# Editing a nanobody against a Rieske domain-containing protein

The starting design is a 120-residue nanobody that lays its CDR3 loop along a strand of the target, a Rieske domain-containing protein from Cytophagales.

Target sequence: MEEIILFNNRVQLMEQVKERSIVTIAIGPKKYCLTRVGEDVFVFESKCPHFDHPMNDAKVSPLGKVTCTWHNYQFDLNHGKETENRCRSLKTRKAYWNPSGQLAVQL

Starting nanobody: QVQLQESGGGLVQPGGSLRLSCAASGSISRFLYAGWYRQTPGNQRELVATITKGGSTNYADSLKGRFTISRENAENTVYLQMNSLKPEDTAIYYCKYALRLSAYARIEYWGQGTQVTVSS

Structure prediction before any mutation:
């Protein structure tokens, strides 16, 4: 398992990622979606589990749900489960603030 | 957060020209490259052109010679000049900026897209 530093501090996170907006993070050949609700950061796969629609256009709720815009499938960002259990879970990656105050993701 | 605004799309006749603009707001001090992509319904976004911080350009093979990407540093704006337009160029055109996030990661920002329609 590998810890990857994404943001050096909370100020950088707030400057580069607007509340509940979705950005794409590229790590080597792989791409992920990243969003935040306050200081809680969520990292997830870039394609919807239902028909691979891009998640960069999805909508994030204040309660930590992400909704794909194609068929409005909704996933919980904490554990990836779709709200009506209609498809496989959205793959998520653990993001956390390390002791140095940096935002990291475990891959 | 960097925000991108595309403009310059519209309806044009075959053989015509359009110039797309992508204005970036917010800090781009960690800028690496920008590009234009296009997408038709039911298909993946495809690369059109990229331009690096150093000015190096890359183009999709099928568009060689018809499209030119350029960047204006003073205005933080990337342009796509599209000449000799064909109906198959009809698509939503998106710009992307890529910035360094950390030693191991890049952050990518996308615009909302601008429609280009080539028809008689």
């Amino acid at each position: 398992m590998e810890e990857i530093i994404l943001f050096n501090n909370r100020v950088q996170l707030m400057e580069q990622v607007k509340e509940r907006s979705i950005v794409t993070i590229a790590i080597g050949p792989k791409k992920y979606c990243l969003t935040r609700v306050g200081e809680d950061v969520f990292v997830f796969e870039s394609k919807c589990p239902h028909f691979d629609h891009p998640m960069n256009d999805a909508k994030v709720s204040p309660l930590g749900k992400v909704t794909c815009t194609w068929h409005n499938y909704q996933f919980d960002l904490n554990h990836g489960k779709e709200t009506e259990n209609r498809c496989r879970s959205l793959k998520t990656r653990k993001a956390y603030w390390n002791p140095s105050g940096q935002l990291a993701v475990q891959l | 957060q960097v925000q991108l605004q595309e403009s310059g799309g519209g309806l044009v006749q075959p053989g015509g020209s359009l110039r797309l603009s992508c204005a970036a707001s917010g800090s781009i001090s960690r800028f690496l490259y920008a590009g234009w992509y296009r997408q038709t319904p039911g298909n993946q976004r495809e690369l059109v052109a990229t331009i690096t911080k150093g000015g190096s350009t890359n183009y999709a093979d099928s568009l060689k010679g018809r499209f030119t990407i350029s960047r204006e540093n003073a205005e933080n704006t990337v342009y796509l000049q599209m000449n000799s337009l064909k109906p198959e160029d009809t698509a939503i055109y998106y710009c992307k900026y890529a910035l360094r996030l950390s030693a191991y990661a890049r952050i990518e920002y996308w615009g909302q897209g601008t429609q280009v329609t080539v028809s008689s």

All structures and binding effects described here are computed, not measured. Numbering runs sequentially along each chain rather than following an antibody scheme.

Binder Arg106 and Glu108 pair their backbones with target Ala26 and Thr24, and Glu108 forms a salt bridge with target Lys31. Binder Leu101 and Ile107 cover a hydrophobic patch made of target Leu6, Phe7, Val23 and Ile25. Binder Ser102 and Tyr109 hydrogen-bond to the backbone of target Ile5 and Gln16, respectively, while the nanobody's Gln1 bonds to target Glu15, Lys18 and Ser21.

## Round 1: Y104R

Tyr104 in CDR3 only grazes target Ile4, Ala26, Ile27 and Gly28. Arginine is predicted to stabilize the complex, and this variant becomes the incumbent, the design on which further edits are made. Arg104 rests against target Ile4 and forms a salt bridge with target Glu2, a charge pairing that probably explains the gain.

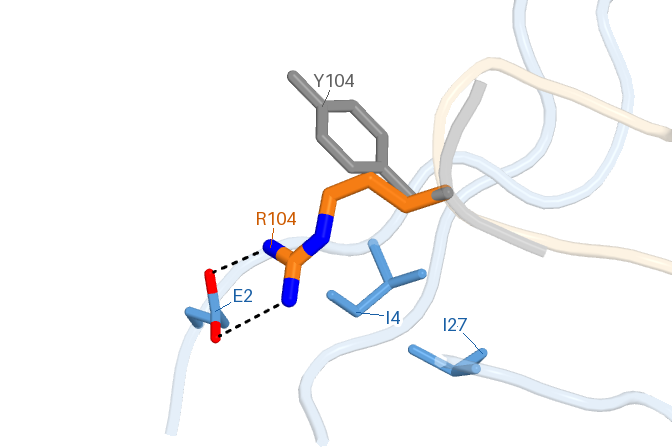
Y104R is shown beside target Glu2, Ile4 and Ile27, with the old side chain gray, the new one orange and target residues blue. These views use one predicted model apiece and draw its polar contacts as dashes; the text counts only contacts that most of the models share.

## Round 2: Y33F

Tyr33 in CDR1 has no lasting contact with the target. Removing its hydroxyl leaves predicted binding essentially unchanged, and the incumbent stays. Phe33 is equally uninvolved, and binder Arg106 now lies near the like charge of target Lys31 without evident cost.

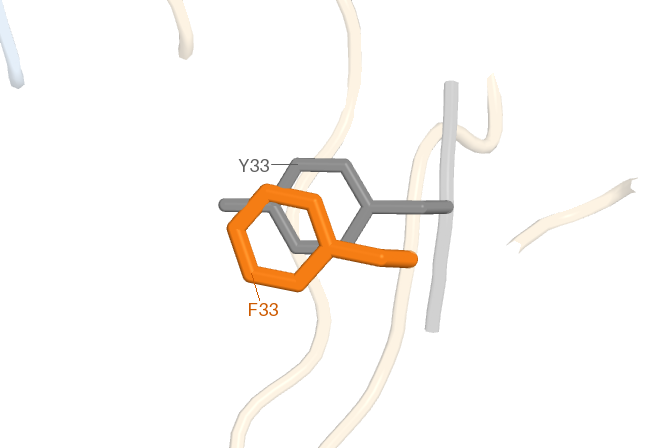
Y33F is shown with no target residue near enough to draw.

## Round 3: S29L+L99Y+A103P

Ser29 in CDR1 and Leu99 and Ala103 in CDR3 all lack steady target contacts. The variant is predicted to bind better, so all three edits join Y104R in the incumbent. Leu29 settles against target Gln16, Tyr99 and Pro103 remain unengaged, and binder Leu101 loses a backbone hydrogen bond to target Gln12. Added packing or a loop stiffened by proline could help, but this round cannot separate the effects.

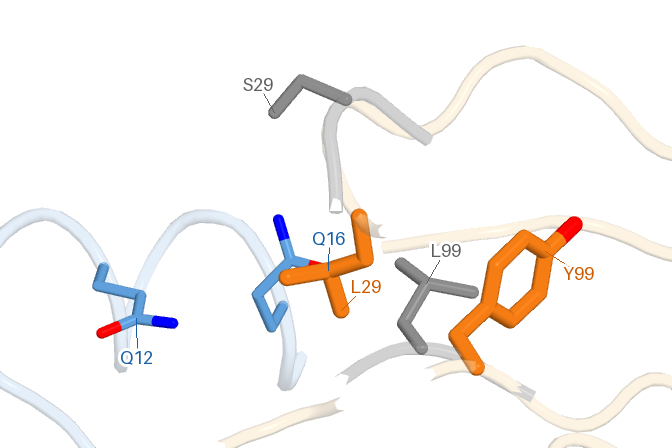
S29L and L99Y are shown with target Gln12 and Gln16.

## Round 4: I28N+K96Y+A105D

Binder Ile28 brushes target Glu15 and Gln16, Lys96 sits near target Lys31, and Ala105 lightly meets target Ile5, Leu6 and Ile25 through Ile27. The edits are predicted to destabilize the complex greatly. No reliable pose emerges, so the new contacts are unknown. One plausible cause is the cost of stripping water from a charged aspartate beside hydrophobic strands.

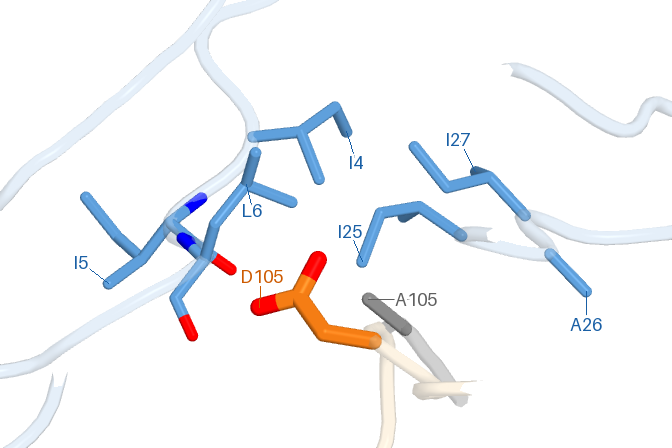
A105D is laid onto the incumbent's pose among target Ile4 to Leu6 and Ile25 to Ile27.

## Round 5: K96Y+L101I+R104K

In CDR3, Lys96 neighbors target Lys31, Leu101 covers target Leu6 and Phe7, and Arg104 engages target Glu2 and Ile4. This combination is predicted to bind worse. Tyr96 removes the like-charge pairing but finds no partner, and Ile101 keeps the packing and regains the backbone bond to target Gln12. Lys104 retains only the salt bridge, while binder Leu29 leaves target Gln16. The lost packing may outweigh the gains.

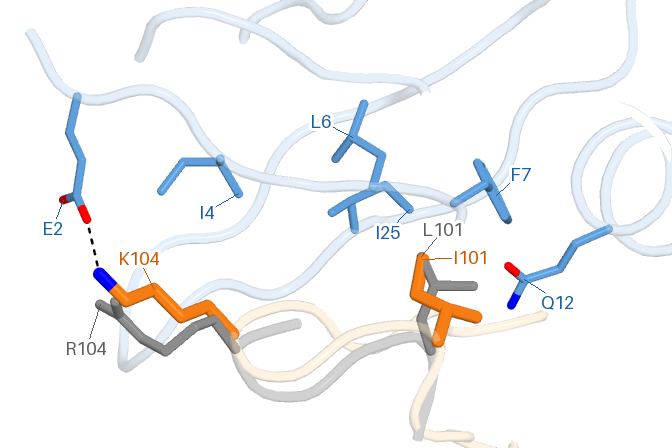
L101I and R104K are shown with target Glu2, Ile4, Leu6, Phe7 and Gln12.

## Round 6: R106Y

Binder Arg106 lies against target Ala26 and pairs with its backbone. Tyrosine here is predicted to destabilize the complex. Both interactions survive, although binder Ser102 no longer rests on target Leu6. The local contacts do not explain the preference for arginine.

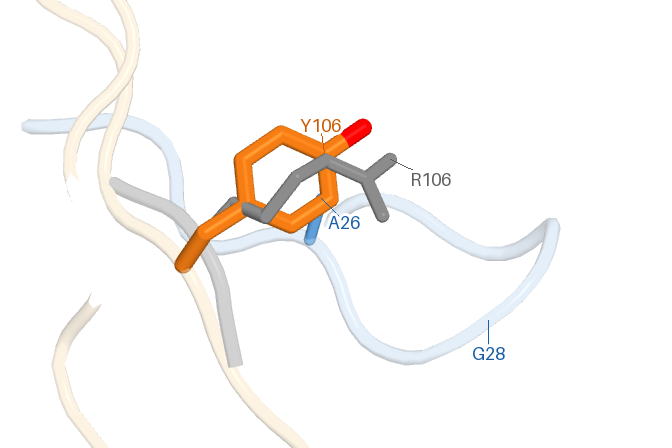
R106Y is shown next to target Ala26 and Gly28.

## Round 7: S102L+I107S+Y109T

Binder Ser102 bonds to target Ile5 and touches target Leu6, Ile107 covers target Val23 and Ile25, and Tyr109 engages target Gln16 and Val23. Far worse binding is predicted, with no dependable placement of the nanobody. Shrinking positions 107 and 109 together likely removes much of the hydrophobic contact, though Leu102 may also contribute.

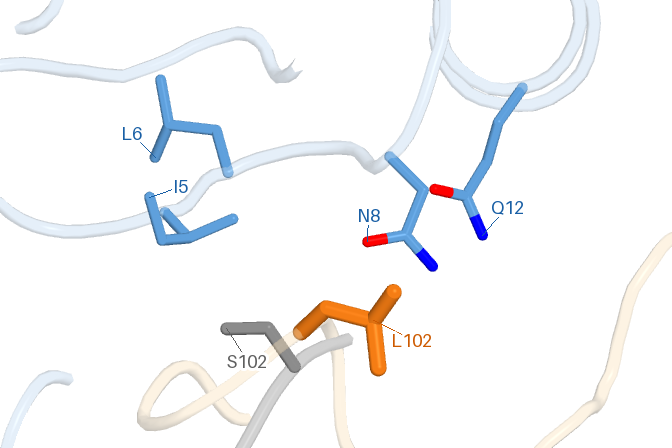
S102L is shown with target Ile5, Leu6, Asn8 and Gln12.

## Round 8: S102G+R104F+Y109R

Binder Ser102 contacts target Ile5 and Leu6, Arg104 pairs with target Glu2, and Tyr109 hydrogen-bonds to target Gln16. Replacing all three is predicted to destabilize the complex severely, and the pose is uncertain. Glycine has no hydroxyl and phenylalanine no charge, so several polar anchors presumably disappear at once.

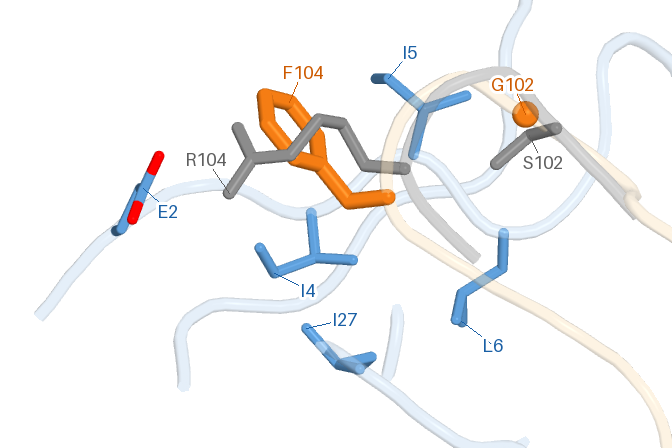
R104F and S102G are shown near target Glu2, Ile4, Ile5 and Leu6.

## Round 9: L29P+L101A+Y109S

Binder Leu29 and Tyr109 both meet target Gln16, and Leu101 spans target Leu6 and Phe7. The variant is predicted to bind worse than the incumbent. Pro29 only skims the surface, Ser109 disengages, and Ala101 keeps target Phe7 but loses target Leu6. New contacts appear, including backbone bonds from binder Ala101 and Arg100 to target Gln12 and Gln16, but they apparently cannot replace the larger side chains.

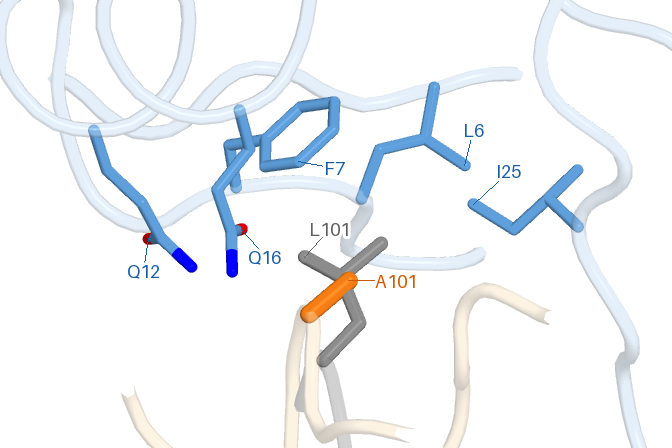
L101A is shown among target Leu6, Phe7, Gln12, Gln16 and Ile25.

## Round 10: L29N

Leu29 in CDR1 leans on target Gln16. With asparagine, the nanobody is predicted to bind worse. Asn29 holds no steady contact, and binder Tyr109 loses a hydrogen bond to target Gln16. Because the two side chains are similar in size, leucine's nonpolar surface seems to be what matters.

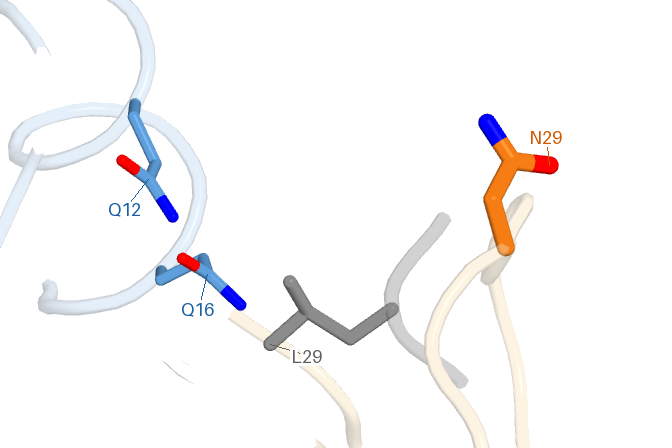
L29N is shown with target Gln12 and Gln16.

## Round 11: R30P+T57L+R106Y

Arg30 in CDR1 and Thr57 in CDR2 have no persistent target contacts, whereas binder Arg106 pairs with target Ala26. Together the edits are predicted to destabilize the complex. Pro30 and Leu57 gain no partners, Tyr106 keeps the existing contacts, and binder Ser102 again slips off target Leu6. The resemblance to round 6 suggests that R106Y is enough to account for the loss.

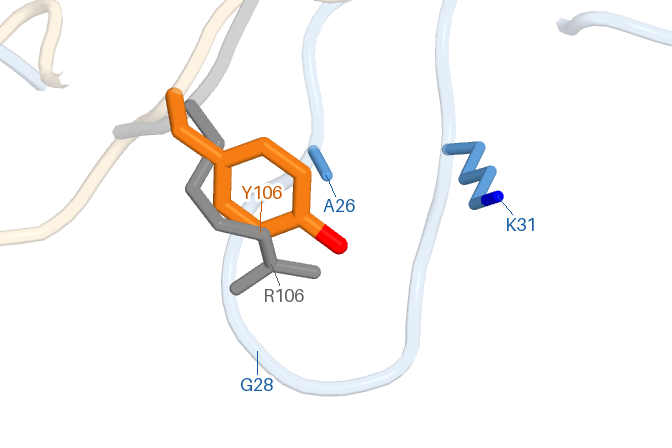
R106Y is shown with target Ala26, Gly28 and Lys31.

## Round 12: R106I+E108D+Y109T

Binder Arg106 rests on target Ala26, Glu108 engages target Thr24 and Lys31, and Tyr109 meets target Gln16 and Val23. The prediction is a large destabilization. Ile106 and Asp108 preserve the backbone pairing but lose the packing, the salt bridge vanishes, and Thr109 falls out of contact. Aspartate is probably too short to reach target Lys31, and backbone pairing alone appears insufficient.

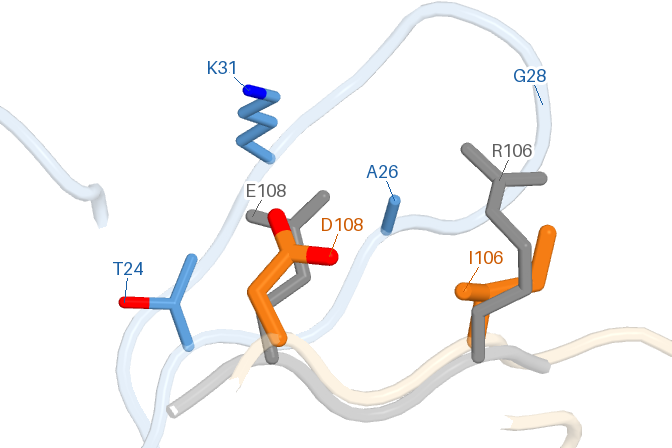
R106I and E108D are shown along target Thr24, Ala26, Gly28 and Lys31.

## Round 13: S27M+L101S+S102L

Ser27 in CDR1 scarcely reaches target Gln16, while binder Leu101 and Ser102 together hold target Ile5 through Phe7. This variant is predicted to bind much worse and has no trustworthy pose. A small polar serine at 101 likely suits the hydrophobic patch poorly, and leucine at 102 lacks a hydroxyl, but neither effect is isolated.

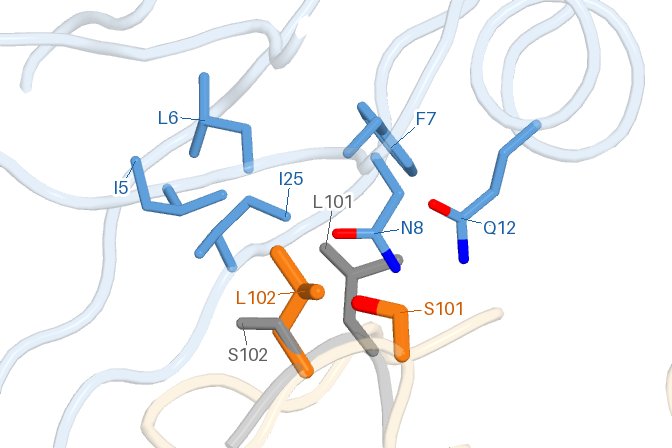
S102L and L101S are shown with target Ile5 to Asn8, Gln12 and Ile25.

## Round 14: R104K

Binder Arg104 forms a salt bridge with target Glu2 and touches target Ile4. Lysine is predicted to bind about equally well, so the incumbent keeps arginine. Lys104 retains both interactions and also lies against target Glu2, suggesting that either long, positive side chain serves.

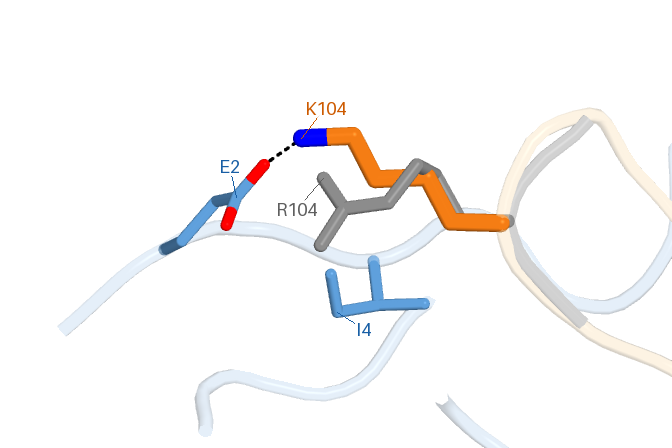
R104K is shown beside target Glu2 and Ile4.

## Round 15: L29E

The binder's Leu29 contacts target Gln16. Glutamate in its place is predicted to destabilize the complex. Glu29 finds no stable partner, and binder Ser102 loses its packing against target Leu6. As in round 10, a polar side chain may favor water over this surface.

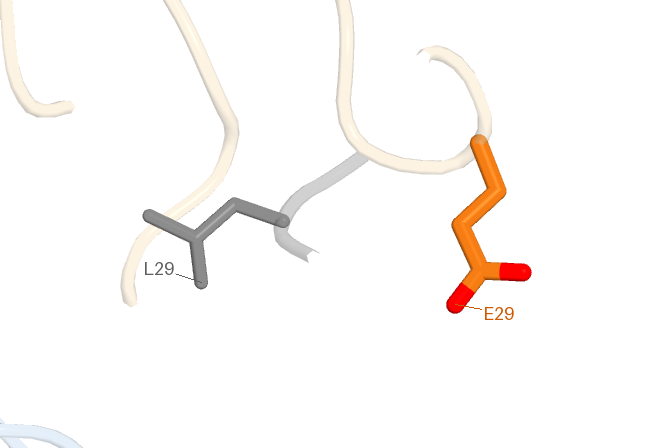
L29E is shown with the old binder laid onto the new pose and no target residue close enough to draw.

## Round 16: I107Y

Ile107 in CDR3 sits on target Val23 and Ile25. This single edit is predicted to destabilize the complex sharply. Tyr107 keeps those contacts, reaches target Phe7 and bonds to the backbone of target Leu6, while binder Ser102 loses its packing there. The contacts alone do not explain so large a loss, though the bulky ring may crowd a site suited to isoleucine.

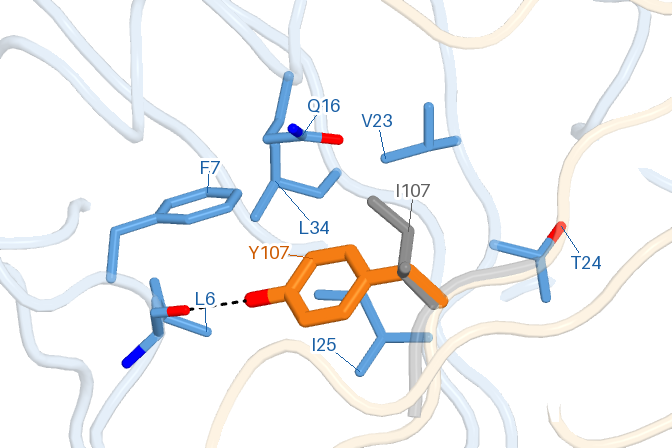
I107Y is shown amid target residues including Leu6, Phe7, Val23 and Ile25.

## Round 17: S102W+A105L+E108S

Binder Ser102 meets target Ile5 and Leu6, Ala105 grazes the nearby strands, and Glu108 engages target Thr24 and Lys31. Predicted binding hardly changes, and the incumbent stands. Trp102 bonds to the backbone of target Ile5 and Leu6 and spreads over target Leu6 through Asn8, while Leu105 contacts target Ile4 and Leu6. Ser108 keeps only its backbone pairing. Elsewhere, framework Arg45 reaches target Pro54 and Asn56, but binder Leu101 and Ile107 lose some packing. Gains and losses plausibly cancel.

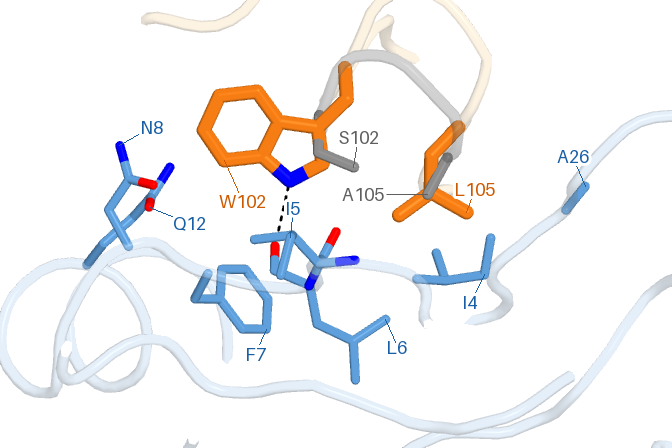
S102W and A105L are shown with target Ile4 to Asn8, Gln12 and Ala26.

## Round 18: L101I

Binder Leu101 lies across target Leu6 and Phe7. Its isomer makes no appreciable difference to predicted binding and is not adopted. Ile101 covers the same residues, so the patch seems to tolerate either branching pattern.

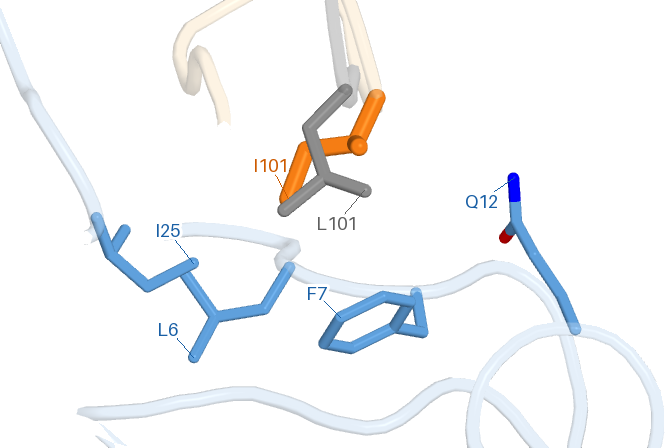
L101I is shown with target Leu6, Phe7, Gln12 and Ile25.

## The best design and what the target favors

The best design is the incumbent from round 3, carrying S29L+L99Y+A103P+Y104R. It is predicted to bind far better than the starting nanobody, with a confidently modelled interface.

Final nanobody: QVQLQESGGGLVQPGGSLRLSCAASGSILRFLYAGWYRQTPGNQRELVATITKGGSTNYADSLKGRFTISRENAENTVYLQMNSLKPEDTAIYYCKYAYRLSPRARIEYWGQGTQVTVSS

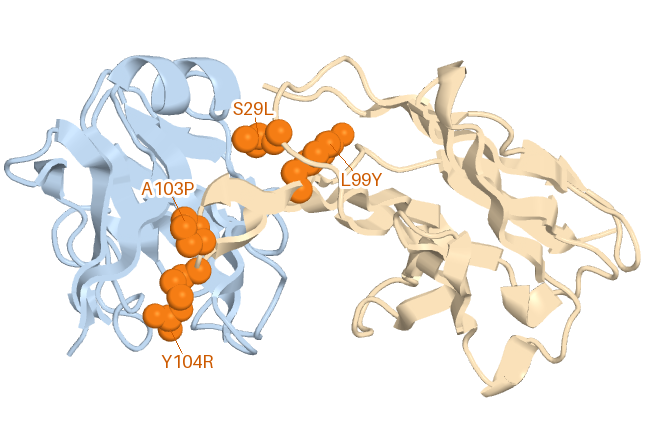
The final complex is shown with the target pale blue, the binder pale orange and side chains that differ from the start as orange spheres.

The predictions favor a CDR3 that pairs its backbone with target Thr24 and Ala26 and supports that pairing with fitted side chains. These are leucine or isoleucine at 101 over target Leu6 and Phe7, isoleucine at 107 over target Val23 and Ile25, arginine or lysine at 104 facing target Glu2, and arginine at 106. In CDR1, they favor a nonpolar leucine at 29 against target Gln16.

Every variant that replaces binder Tyr109 is predicted to bind worse, although that position is never edited alone. Binder Ser102 and Glu108 supply a hydrogen bond and a salt bridge, but appear replaceable when packing is added. The predictions argue against polar residues at 29, tyrosine at 106 or 107, shrinking several interface side chains together and, more tentatively, a negative charge at 105.